# Minibinder mutants against thioredoxin-dependent peroxiredoxin

The target is a thioredoxin-dependent peroxiredoxin from Chloroflexota.

Target sequence: MPVVGEKAPDFELANQDGQTVRLSDFRGKKVVLFAFPKAGTSGCTTQACGLRDEFPHIEGANAVVLGLSPDQPEDLKKWQTEENLPYDLLSDPEHTVLDAWGVWGEKSMYGKTYMGVIRSHWIIDEAGTVADAHIKVSPQKSVEFVRKFLAE

Starting binder: SRLRRIQRLFRRIKRQAQALARRARGFPPEARTIAEVIADADRRFQRLARQRPGRAGRRRRHEELLQVATMMEDFAVANEAEYRALLRARQ

Modelled complex:
Amino acid sequence: MPVVGEKAPDFELANQDGQTVRLSDFRGKKVVLFAFPKAGTSGCTTQACGLRDEFPHIEGANAVVLGLSPDQPEDLKKWQTEENLPYDLLSDPEHTVLDAWGVWGEKSMYGKTYMGVIRSHWIIDEAGTVADAHIKVSPQKSVEFVRKFLAE
Amino acid sequence: SRLRRIQRLFRRIKRQAQALARRARGFPPEARTIAEVIADADRRFQRLARQRPGRAGRRRRHEELLQVATMMEDFAVANEAEYRALLRARQ
Repeated sequence: MPVVGEKAPDFELANQDGQTVRLSDFRGKKVVLFAFPKAGTSGCTTQACGLRDEFPHIEGANAVVLGLSPDQPEDLKKWQTEENLPYDLLSDPEHTVLDAWGVWGEKSMYGKTYMGVIRSHWIIDEAGTVADAHIKVSPQKSVEFVRKFLAE
Repeated sequence: SRLRRIQRLFRRIKRQAQALARRARGFPPEARTIAEVIADADRRFQRLARQRPGRAGRRRRHEELLQVATMMEDFAVANEAEYRALLRARQ
């Protein structure tokens, strides 16, 4: 699990259009990377649309947004179009990158355990170092923390 | 009202989870477990919704209600994926 002050692990994933995106492609810019369980759900939509609504401030802070989930590219594209998301969504169907980032894990609800994405976000600085991290974050708090961090 | 919007969200998620439990009837242990989680989440949600907090407590209650709804939704999504995998294995 990447922590503040560490170099963010690089990755290479297909986006919603099937195009290869690498984290290292964004050196020179901050990256707001958010991990979410499934495109189209209300919690994920709250987080994603909140970041969309903050997108002018994010761009003004020399930052980009990348979403990360186990959804297939086609499902990510559908959601991106439906919600007018102005940023890339990255497909990790085997949860390999999610696991490397420590956010594919055991979840529990009323005694039943299951594997899934732990909703999280990171801010990675222009040199590729983790500048901020919020693991197991609510959709509303994720947007709030990103806004506050970039306003500083 | 914000409470009514949260209640509508929870009912939609509950219907989604209940539909999964019905589709999983060919796998009785999974269906029972899903139904039990739905019932527990519903009881917690209704208990929170019936609270009569003051002004400051209303925000906290809304946050807790949303947390139950979001957790139920994440649960339903994960269990739907597991169920689809089980169906593929039966064929």

All structures and binding outcomes here are computed predictions, untested by experiment.

## T33Y + D40Y + M71Y + E73S

In the starting binder, which is the first reference, T33, D40 and M71 rest against target K112, Y110 and M109, respectively. Binder E73 lies against target T41 and S42, hydrogen bonding to the S42 side chain and the backbone of S42 and G43. Predicted affinity decreases sharply, and the mutant has no reliable binding mode. Serine is probably too short to replace the glutamate, though the tyrosines may contribute.

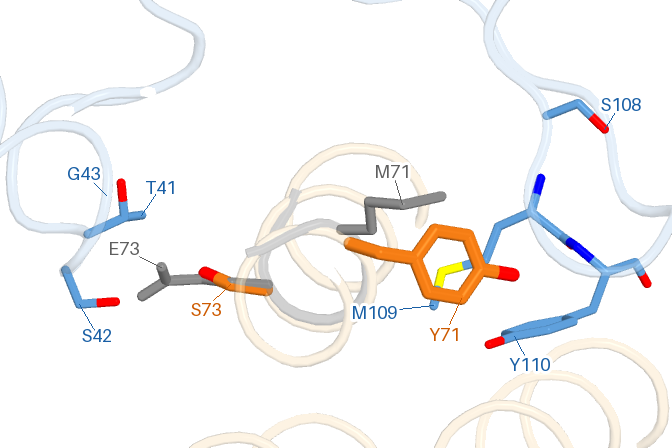
M71Y and E73S overlaid on the reference pose near target S42, G43 and M109, with old side chains gray, new ones orange and target residues blue. Here and below, any dashes link polar atoms that lie close in one sampled model; the discussion ignores those that don't recur across predictions.

## D40K + A41Q + E73T + D74Y

Binder D40 and A41 sit by target Y110, E73 holds the target's S42 and G43, and D74 forms salt bridges with target K107 and R119. The result is a large decrease in predicted affinity. The binder cannot be placed with confidence, plausibly because both neighboring acids on helix 3 are gone.

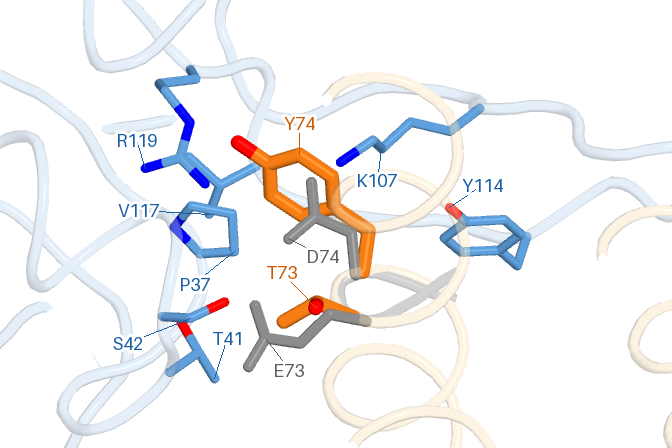
E73T and D74Y overlaid on the reference pose near target S42, K107 and R119.

## D74T

This mutant changes only the aspartate that pairs with target K107 and R119. Predicted affinity decreases, and the pose becomes uncertain. Neutral threonine cannot form salt bridges, which suggests that this basic patch needs an acidic partner.

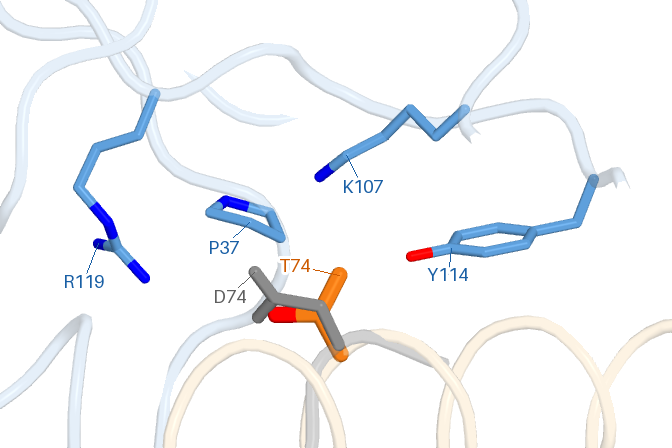
D74T beside target K107, Y114 and R119.

## I13H + D40V + M71I + E73D

Binder I13 grazes target S42, where E73 is also bound, while D40 and M71 meet target Y110 and M109. Predicted affinity falls steeply, with no dependable pose. Aspartate keeps the charge of E73 but is one carbon shorter, so reach may matter, although the four mutations cannot be separated.

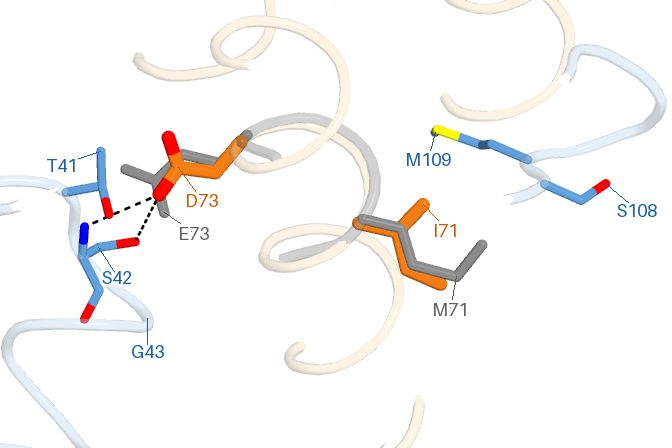
E73D and M71I near target S42, G43 and M109.

## L9P + D40E + A41M + M72Y

Binder D40 leans on target Y110. The other contacts are faint: L9 with target S42, A41 with target M109 and Y110, and M72 with target M109. Predicted affinity is about unchanged, and the reference stays. E40 keeps the Y110 contact and M41 fits against target M109 and Y110, but the bonds from binder E73 to target G43 and from D74 to target R119 disappear. Gains and losses may cancel.

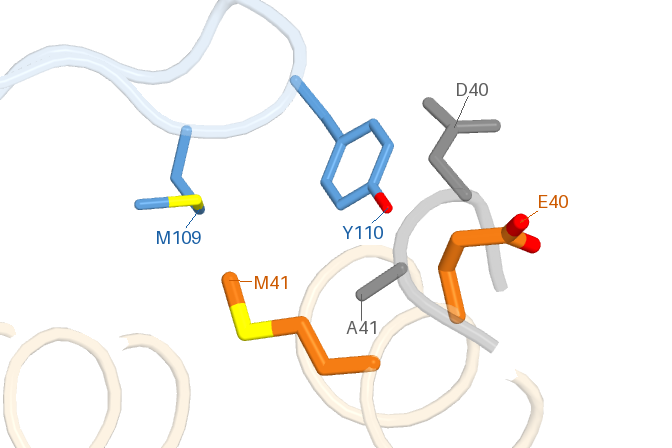
A41M and D40E beside target M109 and Y110.

## A78G

A78, on binder helix 3, presses against target Y114. Predicted affinity increases greatly, and this mutant becomes the reference. G78 only brushes target Y114 and M115, but binder D74 gains a hydrogen bond to Y114 while losing its R119 salt bridge, and binder E82 now meets the same ring. Removing the methyl group probably lets the tyrosine settle against the helix, outweighing glycine's usual cost to helix stability.

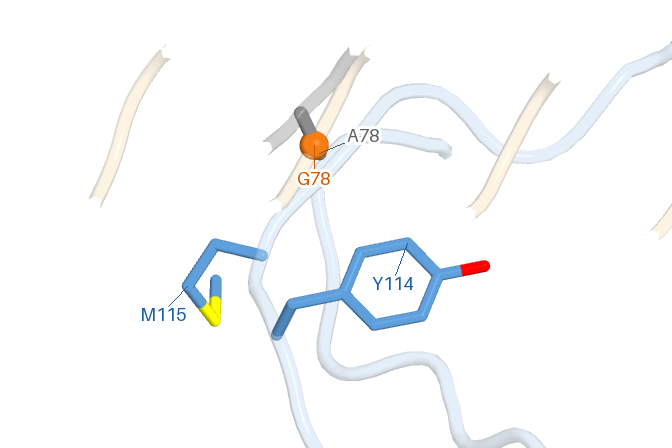
A78G beside target Y114 and M115.

## T70F

Binder T70, also on helix 3, hardly reaches target G43 and R119. With phenylalanine, predicted affinity increases, so T70F joins A78G in the reference. The ring covers target S42, G43 and P139, likely filling space that threonine leaves open. Contacts also shift elsewhere: binder R12 and R32 gain hydrogen bonds to target S42 and the Y110 backbone, while D74 loses its bond to target Y114.

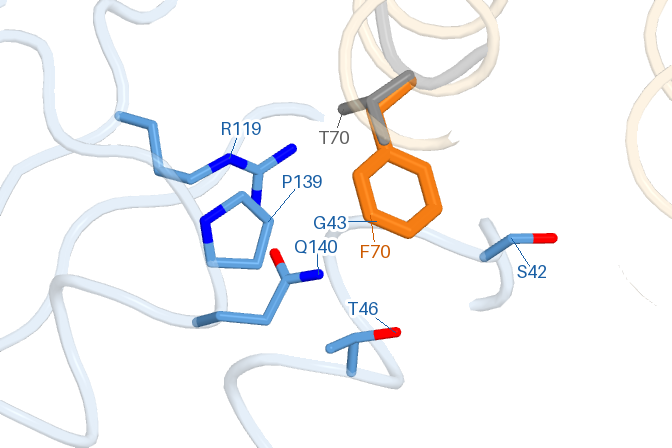
T70F among target S42, G43, R119 and P139.

## R44H

R44, on binder helix 2, has only marginal contact with target Y110. There is no clear change in predicted affinity, and the reference stands. H44 hydrogen bonds to the tyrosine, but such a bond may do little more than replace one to water.

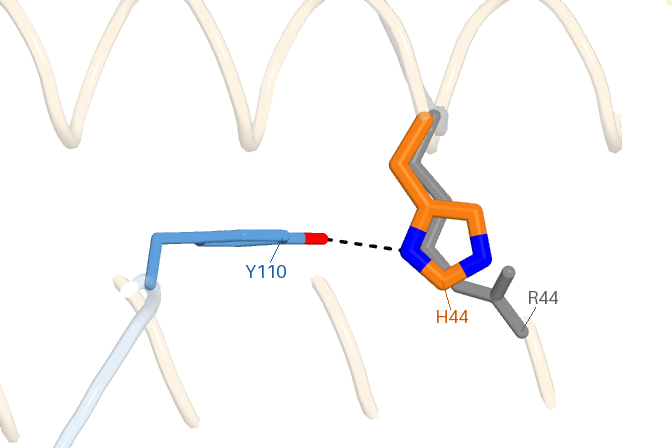
R44H beside target Y110.

## Q67D

Binder Q67 skims target S138 from helix 3. Predicted affinity holds steady, leaving the reference as it is. D67 lies loosely by target S138 and Q140, apparently too peripheral to matter alone.

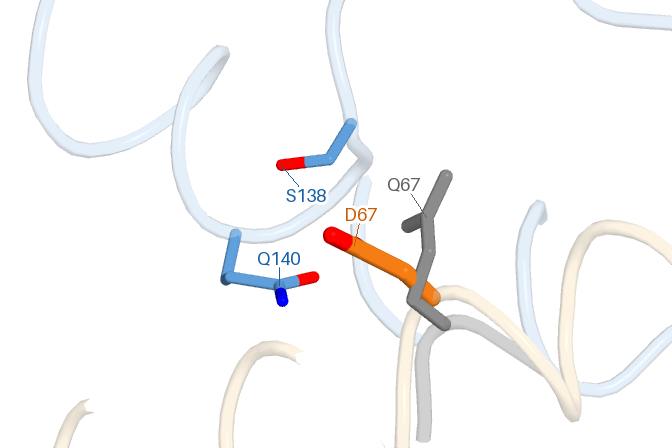
Q67D near target S138 and Q140.

## R44H + Q67D + M72L + E82R

Binder R44, Q67 and M72 lightly touch target Y110, S138 and M109, respectively. E82 rests on target Y114 and hydrogen bonds to the M115 backbone. Together the mutations increase predicted affinity, and all four enter the reference.

H44 bonds to target Y110, L72 nestles against target M109, and R82 has no lasting contact. Binder E36 gains a salt bridge with target K112, and A41 closes on target Y110. Since R44H and Q67D are each neutral alone, the gain may come from the other two mutations or from the combination.

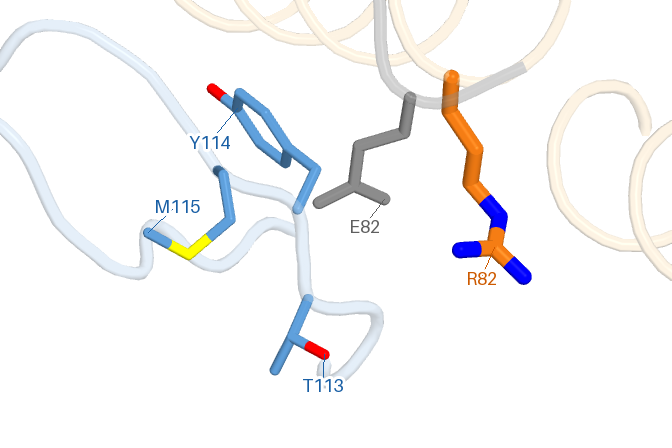
E82R near target T113, Y114 and M115.

## A41L + L72F + E73D + F75M

Binder A41 contacts target Y110, L72 and F75 share target M109, and F75 also meets target Y114. E73 still bonds to target S42 and G43. Predicted affinity decreases heavily, and no trustworthy pose emerges. The shorter acid is again a suspect, as is disturbed packing around M109.

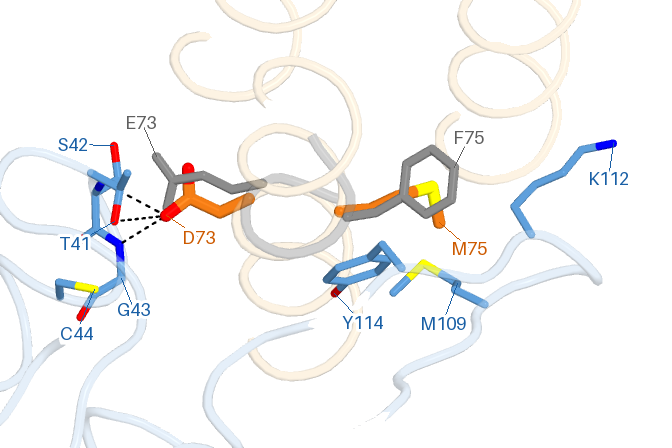
E73D and F75M near target S42, G43, M109 and Y114.

## A41R

The small A41 side chain on binder helix 2 tucks against target Y110. Arginine here brings a large drop in predicted affinity. R41 touches target M109 and hydrogen bonds to Y110, but binder H44 and L72 lose their contacts with those residues, and binder E63 ends up near the like-charged target E144. Methionine is tolerated at position 41 in an earlier combination, so a charge in this snug spot seems a likelier cause than size alone.

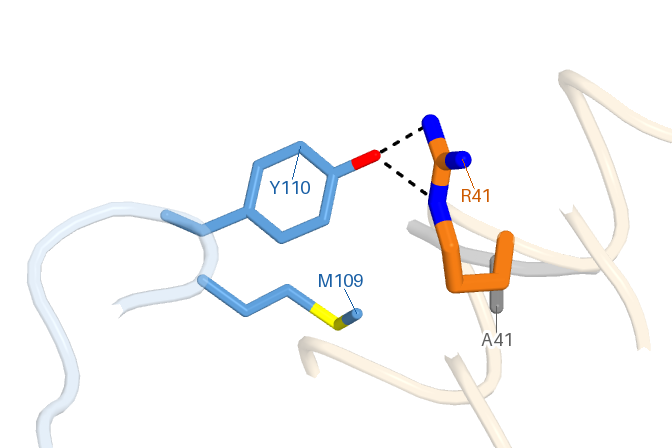
A41R beside target M109 and Y110.

## V37A + A41S + E73D + V77F

Binder V37 lies against target M109 and K112, A41 against target Y110, and V77 against target K38, while E73 bonds to target S42 and G43. Predicted affinity is much lower. D73 keeps the bond to the G43 backbone but loses those to S42, which supports the idea that aspartate is too short. Packing also thins at A37 and S41, and F77 extends to target T41, so the cause may be shared.

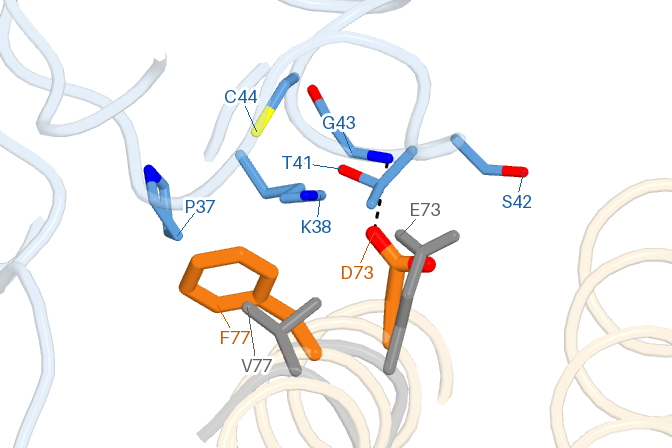
E73D and V77F near target K38, T41, S42 and G43.

## E73Y

Here the glutamate bonded to target S42 and G43 is replaced on its own. Predicted affinity decreases drastically, and the binder's placement is unreliable. These target residues begin a helix, where free backbone NH groups typically welcome a carboxylate. A bulky, neutral tyrosine probably cannot fill that role.

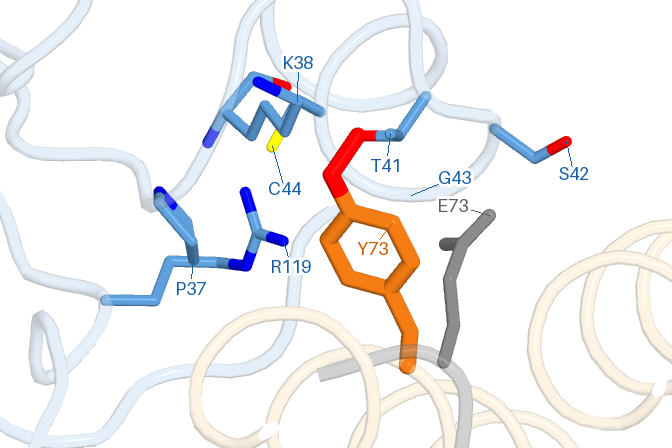
E73Y among target T41, S42, G43 and C44.

## E36R + E73D + D74A + N79E

Binder E36 pairs with target K112, E73 with target S42 and G43, and D74 with target K107 and R119. N79 just reaches target Y114. A large decrease in predicted affinity follows, without a well-defined complex. Altering both helix 3 acids is a likely cause, and R36 may also repel target K112.

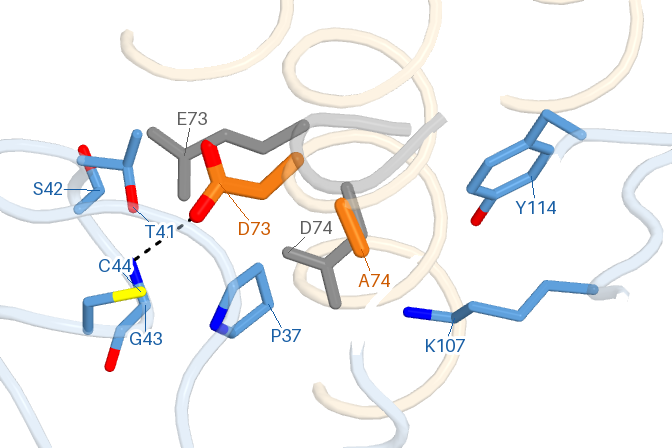
E73D and D74A near target S42, G43 and K107.

## D40K

Binder D40 sits against target Y110. Reversing its charge leaves predicted affinity about level, and the mutation is not kept. K40 makes the same contact, suggesting that charge matters little here.

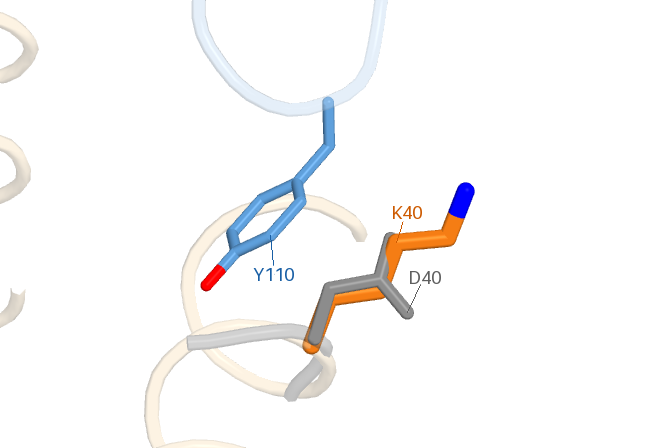
D40K beside target Y110.

## E36M

E36, on binder helix 2, forms a salt bridge with target K112. Predicted affinity is essentially the same, so the reference keeps its glutamate. M36 scarcely contacts the lysine, implying that the bridge contributes little.

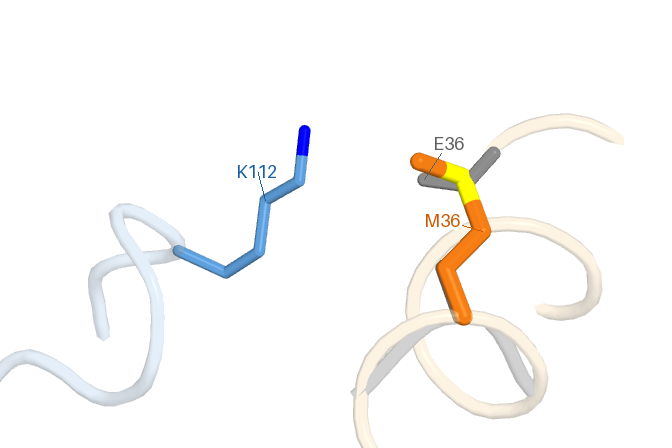
E36M beside target K112.

## F70Y

Binder F70 covers target S42, G43 and P139. Adding a hydroxyl makes no appreciable difference to predicted affinity, and F70 stays. Y70 retains the packing and adds a hydrogen bond to target T46, so the ring itself probably supplies the benefit.

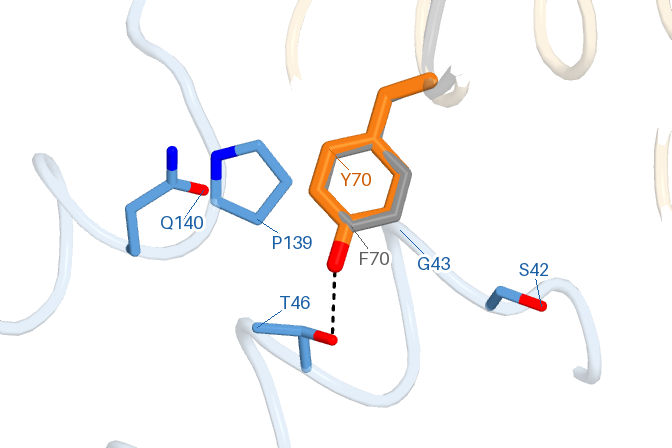
F70Y among target S42, G43, T46 and P139.

## A78G + T70F + R44H + Q67D + M72L + E82R

The best design carries these six mutations. Its modelled interface is confident, and its predicted affinity is far above that of the starting binder.

Final binder: SRLRRIQRLFRRIKRQAQALARRARGFPPEARTIAEVIADADRHFQRLARQRPGRAGRRRRHEELLDVAFMLEDFAVGNEARYRALLRARQ

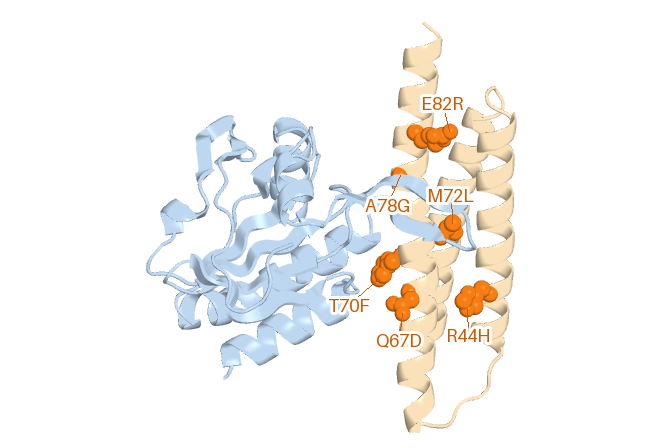
The whole final complex, with the target pale blue, the binder pale orange and side chains that differ from the start as orange spheres.

The predictions favor two adjacent acids on binder helix 3: glutamate at 73 for target S42 and G43, and aspartate at 74 for target K107 and R119. On either side, they favor an aromatic ring at 70, against target P139, and glycine at 78, facing target Y114. Hydrophobic binder residues V37, M71, L72 and F75 surround target M109, although none is mutated alone. Binder positions 36, 40, 44 and 67 tolerate the single substitutions tried.

The changes to avoid are replacing E73, probably even with aspartate, removing the charge at 74, and putting arginine at 41. Extra hydrogen bonds at 44 or 70 do not by themselves increase predicted affinity, and close fit around the two acids appears to count for more.